The binder covered a patch of loops and short helical stretches on a Peptidase M15A C-terminal domain-containing protein from Prevotellaceae, where nonpolar side chains lay among lysines and glutamines. All structures and mutation effects here were inferred by computation rather than measured.

Target sequence: MKTIFDATMRLSEHFTLGEMCYSATAEAKKIPNIPLKQHITAMQNLCERCLEPVRCQLGLPIKVNSGYRCQLLNQMVGGVPTSQHLKGEAADITIPRSHRPFGHPTDEQAARLLLKYAEQYADFDQLILEHRGNSWWVHISCRIDFRKNRKQVLKM

Starting minibinder, 66 residues: MTKEEILEILRPYFKIVKKNPEELERFLLVVEFFGNEKKVKEALKELKKDPEIRPITEEAEAILDQ

The two are predicted to dock like this:
Amino acid sequence: MKTIFDATMRLSEHFTLGEMCYSATAEAKKIPNIPLKQHITAMQNLCERCLEPVRCQLGLPIKVNSGYRCQLLNQMVGGVPTSQHLKGEAADITIPRSHRPFGHPTDEQAARLLLKYAEQYADFDQLILEHRGNSWWVHISCRIDFRKNRKQVLKM
Amino acid sequence: MTKEEILEILRPYFKIVKKNPEELERFLLVVEFFGNEKKVKEALKELKKDPEIRPITEEAEAILDQ
Repeated sequence: MKTIFDATMRLSEHFTLGEMCYSATAEAKKIPNIPLKQHITAMQNLCERCLEPVRCQLGLPIKVNSGYRCQLLNQMVGGVPTSQHLKGEAADITIPRSHRPFGHPTDEQAARLLLKYAEQYADFDQLILEHRGNSWWVHISCRIDFRKNRKQVLKM
Repeated sequence: MTKEEILEILRPYFKIVKKNPEELERFLLVVEFFGNEKKVKEALKELKKDPEIRPITEEAEAILDQ
């Protein structure tokens, strides 16, 4: 892994290349989830315009459940062919359970808090409150050309 | 990784690359991920038997021979 790309490379103050490319599915299925240079640039943009401002204002760490997805990984997780994860422009994020404030212990409560801060402080293209069963998270994206950001908020 | 494990990943990978040729730009990194260029070359010989992906598989083989 280290000889392929440097997982410890900082994309921004608090986010690394490794965590933005990590996938439990990719690990289990031995899929090489390796970004190209343009995807790394897009991830840096996402971190600087969205993840860092939200983290700063929230005052809590942000866990990246899924960031960049190569085409094969996106297909395997059932992602749509037009997903911004394919471009390095999107991340699925949560507040780690160990750092959730009183009043927000559940995945849903934490995701709704994160959504509130992201809507207020991120320069986003899409914000989507997503869930599967009791697992809840926020999908956040930012286009490289931030002037084309739609500022779209959805609850799914 | 065994040749069979590499084949199970590369077959769908090349079906994707056929439709998205920019994915081939990372192919040398993919080979390094598998950690065994010899087994990758053996897998490519099998993959060339599939006419759907043979042209892109031959292109990938040429990249390895550079």

The binder's first helix lay against the target's Lys30, Gln71 and Leu72, while its second crossed Thr3, Ile4, Pro32, Ile34 and Leu36. Each candidate was made from the best design so far, called the baseline.

## Candidate 1: Leu29

As a variant of the starting design, leucine 29 to glutamine was predicted to be an equally effective binder. This second-helix leucine had rested on the target's Ile4 and Ile34, whereas glutamine met Pro32 in a shifted pose. The binder's N-terminal end left target Lys30 and its first helix gained contacts with Gln75 and Met76, perhaps an even trade. Leucine stayed.

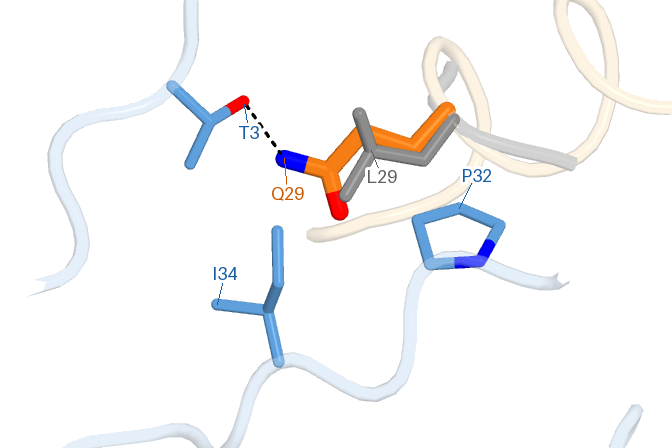
Leucine 29 (gray, old binder laid onto the new pose) to glutamine (orange), with target Thr3, Pro32 and Ile34 in blue. Throughout, dashed lines are the polar contacts of just the one model drawn; the text goes by what most predictions agree on, which may be fewer bonds.

## Candidate 2: Pro55

Judged against the baseline, proline 55 to alanine conferred essentially no change in modelled binding, and it was not kept. Neither residue, in the fourth helix, made lasting contact with the target. Binder Glu32 lost its hydrogen bond to target Thr3 at no apparent cost.

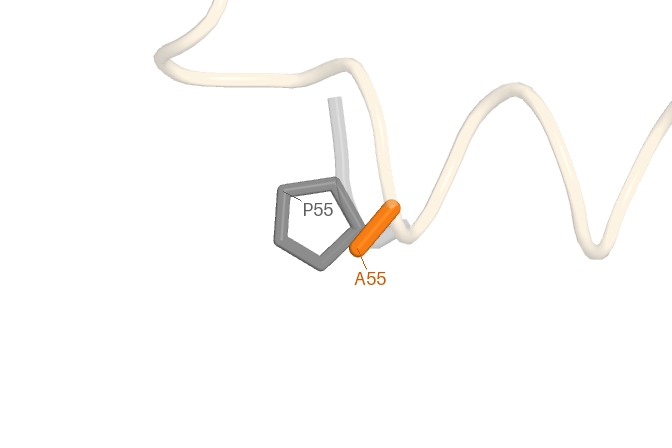
Proline 55 to alanine, with no target residue close enough to draw.

## Candidate 3: Glu32

With glutamate 32 to valine, predicted affinity was far lower than the baseline's. The second-helix glutamate had hydrogen-bonded to target Thr3 and leaned on Ile4, and the variant could not be placed reliably. Since candidate 2 shed that bond harmlessly, lost packing or valine's poor fit in helices seemed a likelier cause.

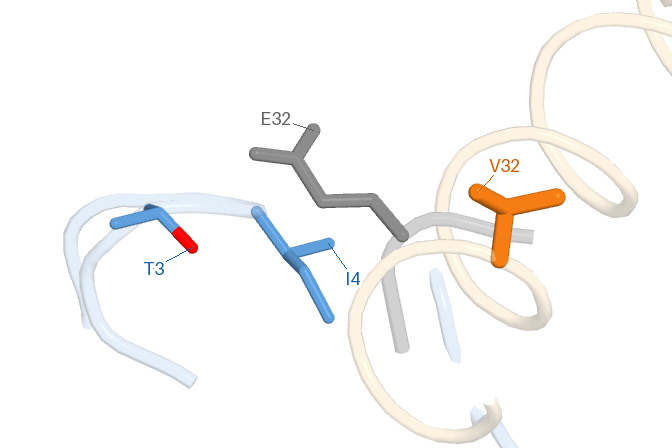
Glutamate 32 to valine, laid onto the earlier pose beside target Thr3 and Ile4.

## Candidate 4: Glu23

The binder with glutamate 23 to tyrosine was a weaker predicted hit than the baseline. This second-helix position moved from the target's Gln71 to Leu36 and His39. Nearby, binder Arg26 exchanged its hydrogen bonds to target Tyr68 and the Ile34 backbone for the Pro35 backbone, and binder Glu22 bonded to target Gln38. The bulky ring may have pushed its neighbours into a poorer arrangement.

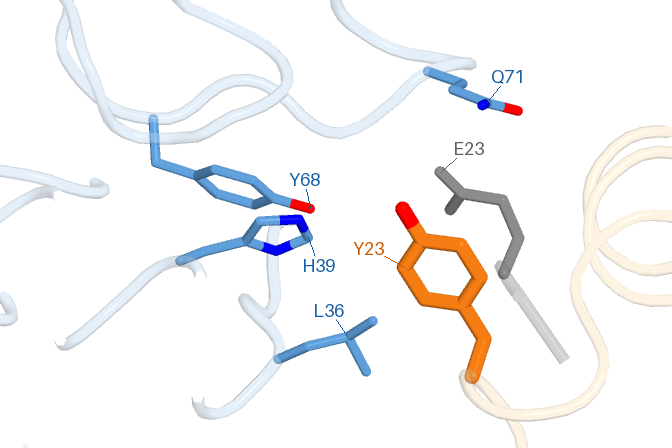
Glutamate 23 to tyrosine, with target Leu36, His39, Tyr68 and Gln71.

## Candidate 5: Arg26

Arginine 26 to asparagine made a stronger binder in the prediction and became the baseline. From the second helix, asparagine kept arginine's hydrogen bond to the target's Ile34 backbone and its packing against Ile34 and Leu36. The bond to target Tyr68 went, as did binder Glu32's bond to Thr3. A compact, neutral residue probably suited this nonpolar spot better than a long, charged one.

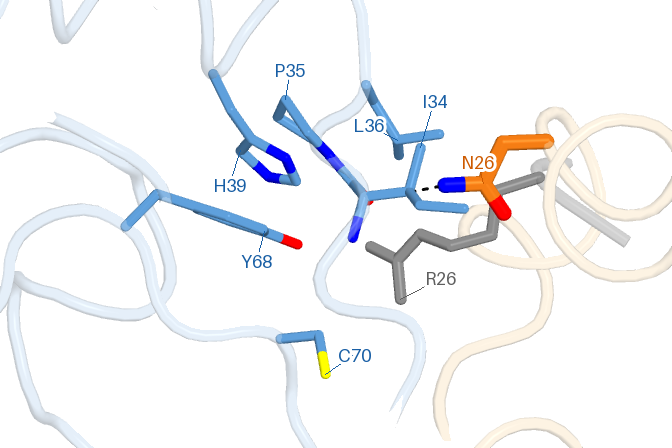
Arginine 26 to asparagine, with target residues including Ile34, Leu36 and Tyr68.

## Candidate 6: Tyr13 and Glu22

Tyrosine 13 to leucine plus glutamate 22 to tyrosine conferred greatly diminished predicted binding relative to the baseline. First-helix Tyr13 had only grazed target Leu72, and second-helix Glu22 had only grazed Leu36, yet the variant found no dependable binding position. Such light contacts did not explain the drop, and neither mutation could be singled out.

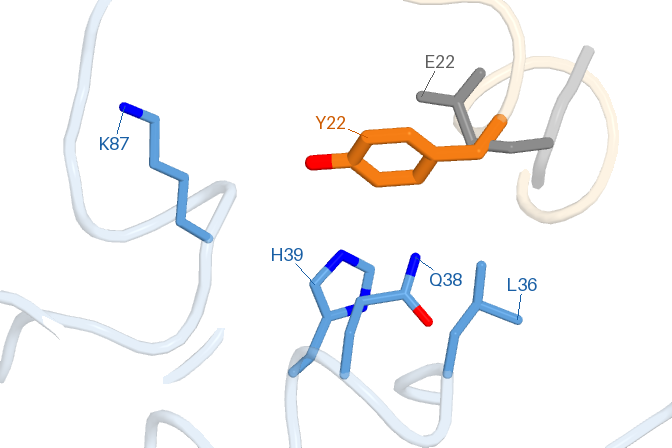
Glutamate 22 to tyrosine, with target Leu36, Gln38, His39 and Lys87.

## Candidate 7: Asn20

For asparagine 20 to aspartate, computed affinity was lower than the baseline's. Asparagine, in the loop joining the first two helices, had rested against target Gln71, which aspartate hardly reached. The two are almost the same shape, so the new charge, close to the binder's own Glu22 and Glu23, was a plausible cause.

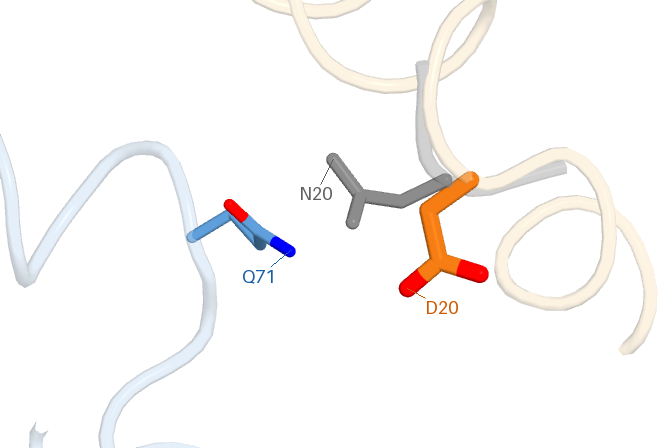
Asparagine 20 to aspartate beside target Gln71.

## Candidate 8: Glu23 and Leu29

The binder with glutamate 23 to glutamine and leucine 29 to alanine was modelled as a hit comparable to the baseline, which stayed. Glutamine left target Gln71 and brushed Leu36 and Tyr68. Alanine kept target Ile34 but lost Thr3 and Ile4, and binder Glu5's salt bridge to target Lys30 disappeared. As in candidate 1, Leu29 looked more replaceable than its contacts suggested.

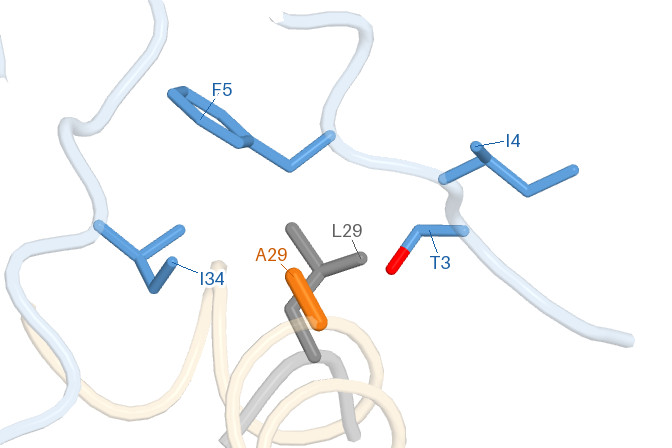
Leucine 29 to alanine, with target Thr3, Ile4, Phe5 and Ile34.

## Candidate 9: Ile9

As a variant of the baseline, isoleucine 9 to glutamine was predicted to be a much weaker binder. This first-helix position still lay against target Lys30 and even gained a hydrogen bond to the Lys29 backbone, while target Leu36 switched partners from binder Asn26 to Glu25. Lysine's stem is hydrocarbon, and the new bond may not have repaid the loss of a nonpolar partner for it.

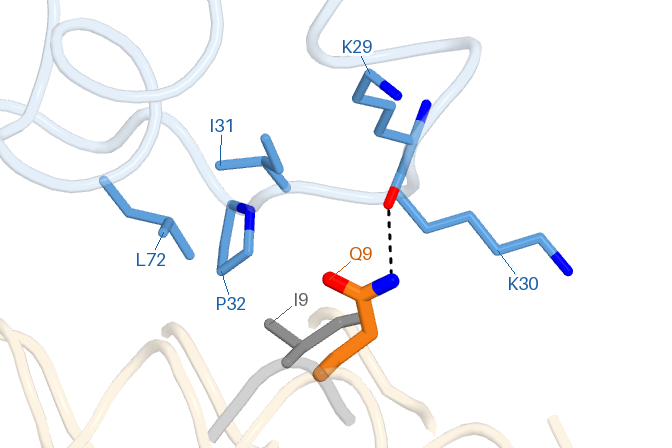
Isoleucine 9 to glutamine, with target residues including Lys29, Lys30 and Pro32.

## Candidate 10: Leu7 and Asn26

Judged against the baseline, leucine 7 to lysine with asparagine 26 to valine conferred improved predicted binding, and both were carried forward. Position 7, in the first helix, had no lasting target contact either way. Valine gave up the backbone hydrogen bond but still sat against target Ile34 and Leu36. Matching those greasy side chains may have outweighed the bond, though neither mutation was tested alone.

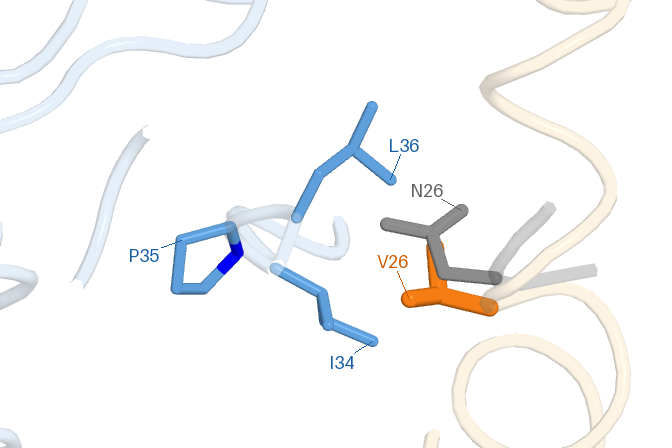
Asparagine 26 to valine, with target Ile34, Pro35 and Leu36.

## Candidate 11: Ile9 and Ile16

With isoleucine 9 to serine and isoleucine 16 to histidine, expected affinity fell far below the baseline's. Ile9 had covered target Lys30, and Ile16 had lain against Gln71, Leu72 and Gln75. No trustworthy pose emerged for the variant. Making both positions more polar probably undermined the first helix's binding face, but their shares could not be separated.

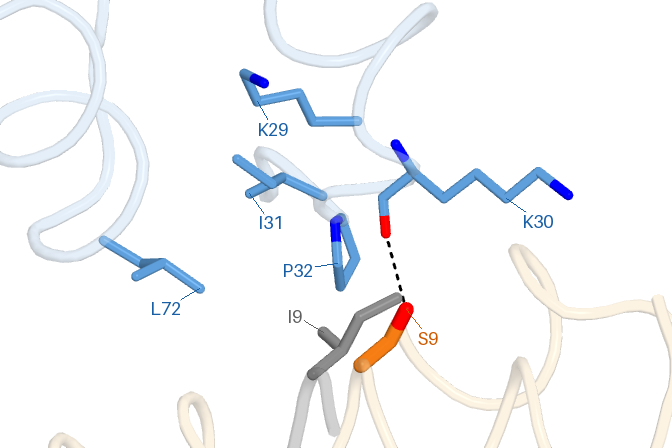
Isoleucine 9 to serine, with target residues including Lys30, Pro32 and Leu72.

## Candidate 12: Asn36

The binder with asparagine 36 to aspartate was a stronger predicted hit and became the baseline. Neither residue, in the loop after the second helix, held any steady contact with the target, and binder Glu5 lost its salt bridge to target Lys30. The contacts did not explain the gain. Aspartate often caps the start of a helix, so it may have steadied the third.

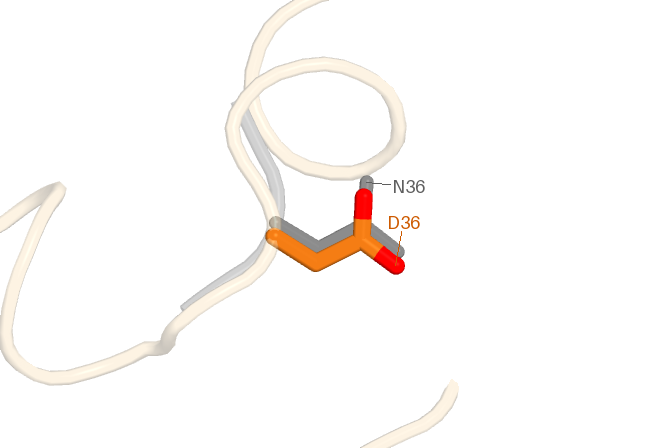
Asparagine 36 to aspartate, with no target residue near enough to show.

## Candidate 13: Phe34

Phenylalanine 34 to methionine gave a weaker modelled binder than the baseline. The ring, at the end of the second helix, had lain against target Pro32, and methionine did not maintain that contact. Aromatic rings pair well with proline, which a flexible chain presumably could not imitate.

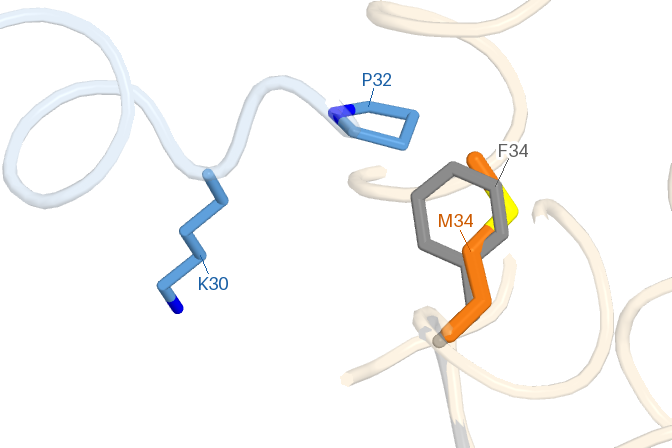
Phenylalanine 34 to methionine, with target Lys30 and Pro32.

## Candidate 14: Asn20 and Glu23

Against the baseline, asparagine 20 to threonine with glutamate 23 to lysine conferred sharply diminished computed binding. Both original residues had skimmed target Gln71, with Glu23 also brushing Leu36, and the variant's placement was uncertain. Those faint contacts explained little. An altered turn between the helices, the charge reversal, or both could have been responsible.

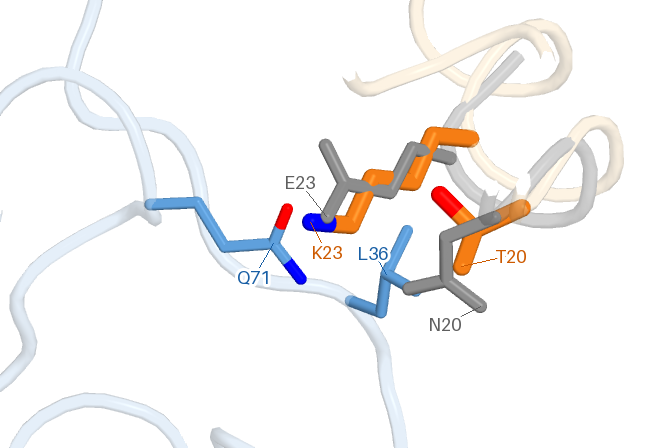
Asparagine 20 to threonine and glutamate 23 to lysine, with target Leu36 and Gln71.

## Candidate 15: Glu25

For glutamate 25 to tyrosine, predicted affinity was lower than the baseline's. This second-helix glutamate had only just reached target Leu36, and tyrosine added no more than a glancing touch on Thr3. The ring apparently found nowhere to settle, though the contacts gave no clear reason for the loss.

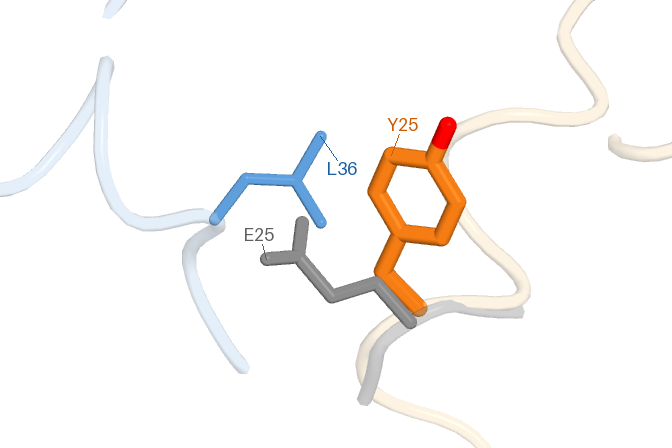
Glutamate 25 to tyrosine beside target Leu36.

## Candidate 16: Val40 and Ala60

The binder with valine 40 to alanine and alanine 60 to glycine was a far weaker predicted hit than the baseline. These positions, in the third and fourth helices, had made no sustained target contact, yet the complex could no longer be modelled with confidence. Smaller side chains can leave cavities and glycine destabilizes helices, so the binder's own fold may have suffered.

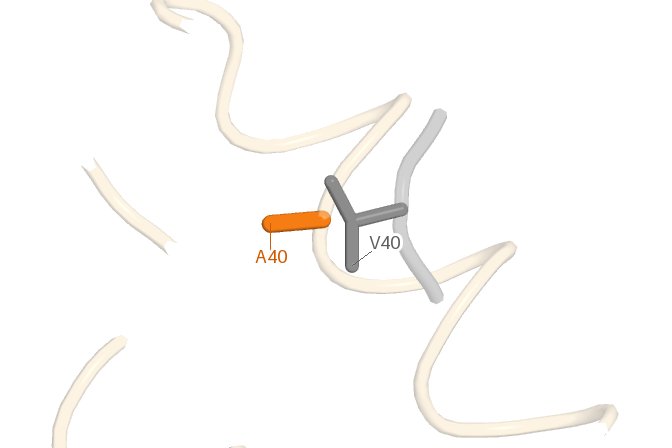
Valine 40 to alanine, with no target residue within drawing range.

## Candidate 17: Pro12 and Val30

Proline 12 to serine together with valine 30 to methionine made a much weaker computed binder than the baseline. Serine, in the first helix, still met target Leu72, and methionine, in the second, still met Pro32. Binder Glu5 and Glu23 gained polar contacts with target Lys30 and Gln71, while binder Glu22 and Leu29 came away from Leu36 and Phe5. Either mutation might have spoiled a close fit.

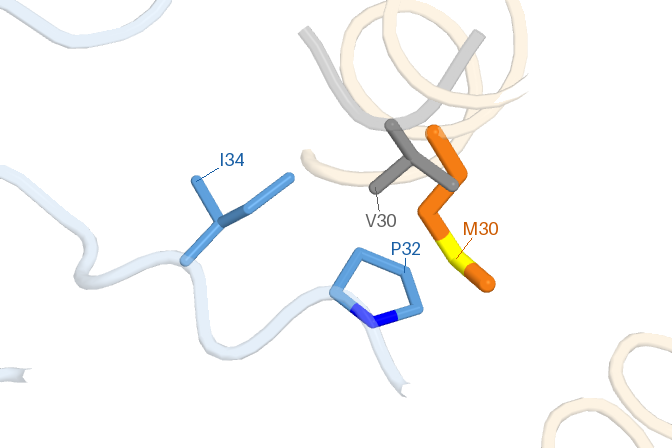
Valine 30 to methionine, with target Pro32 and Ile34.

## Candidate 18: Glu23

Judged against the baseline, glutamate 23 to aspartate conferred greatly diminished predicted binding. The shorter side chain still grazed target Leu36 and lost only a marginal touch on Gln71, too little to explain the result. With charge unchanged, aspartate's shorter reach or lower helix preference may have mattered.

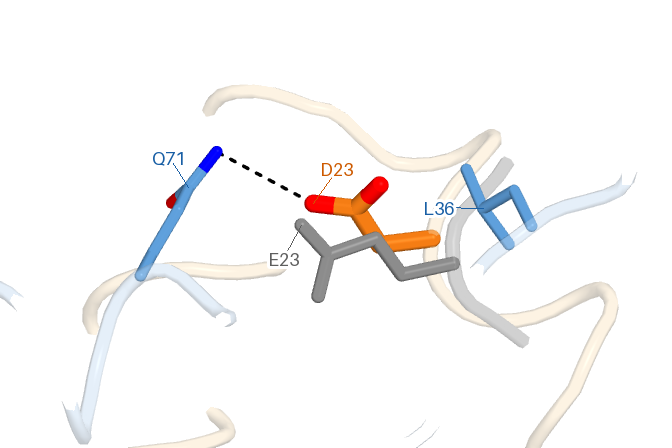
Glutamate 23 to aspartate, with target Leu36 and Gln71.

## Candidate 19: Ile9

With isoleucine 9 to tryptophan, modelled affinity was far lower than the baseline's. Tryptophan left target Lys30, lay against Pro32 and Leu72, and hydrogen-bonded to the Pro32 backbone. The pose shifted, moving binder Pro12 from target Leu72 to Gln71 and binder Ile16 from Gln71 to Leu36. The ring seemed too large to fit without displacing the helix.

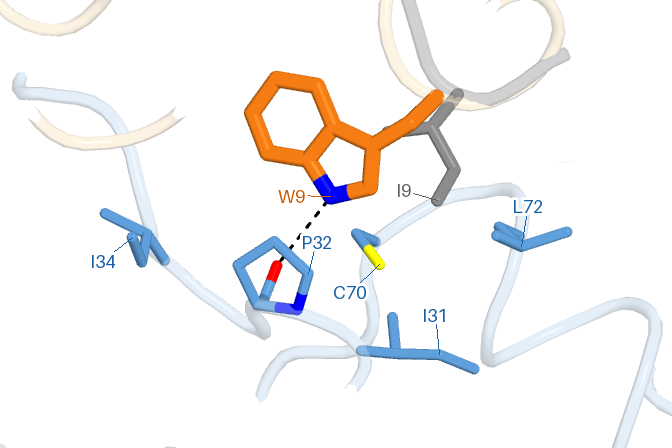
Isoleucine 9 to tryptophan, with the old binder laid onto the new pose, near target Ile31, Pro32, Ile34 and Leu72.

## The final design

The best design was candidate 12, which was predicted to bind far better than the start and had a confidently modelled interface. It carried leucine 7 to lysine, arginine 26 to valine (by way of asparagine) and asparagine 36 to aspartate.

Final sequence: MTKEEIKEILRPYFKIVKKNPEELEVFLLVVEFFGDEKKVKEALKELKKDPEIRPITEEAEAILDQ

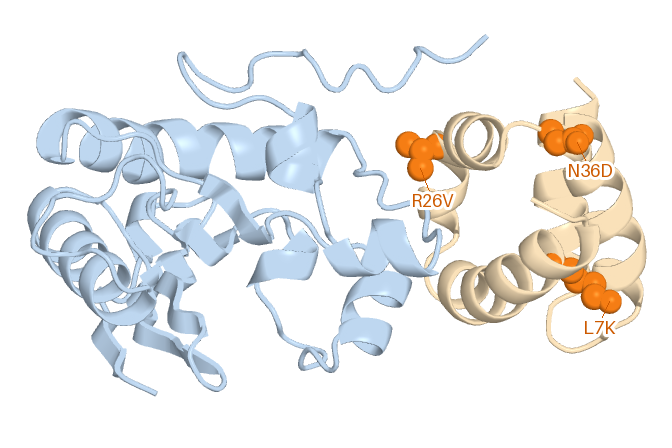
The final complex, with the target pale blue, the binder pale orange and the side chains that differ from the start as orange spheres.

The predictions favored a closely fitting, mostly nonpolar face across two helices. On the first, binder Ile9 covered target Lys30, while Pro12 and Ile16 met the region around target Leu72. Position 9 appeared to need a medium-sized hydrophobic residue. On the second helix, a compact, uncharged residue at 26 suited target Ile34 and Leu36, and binder Val30, Phe33 and Phe34 gathered around target Pro32, with the ring preferred over methionine at 34. Phe33 was never varied, and Pro12, Ile16 and Val30 changed only alongside other mutations, so their individual needs were less certain. Leu29 made broad contact but tolerated replacement.

Around that face, the predictions favored asparagine at binder position 20, aspartate at 36 and glutamate at 23, where only glutamine, tried in a pair, was a tolerated substitute. They argued against tyrosine at rim positions 23 and 25, valine at 32, and trimming side chains in the supporting helices. They also gave little reason to chase polar contacts, since each improvement gave up a hydrogen bond or salt bridge, and several candidates that gained one were predicted to bind much more weakly.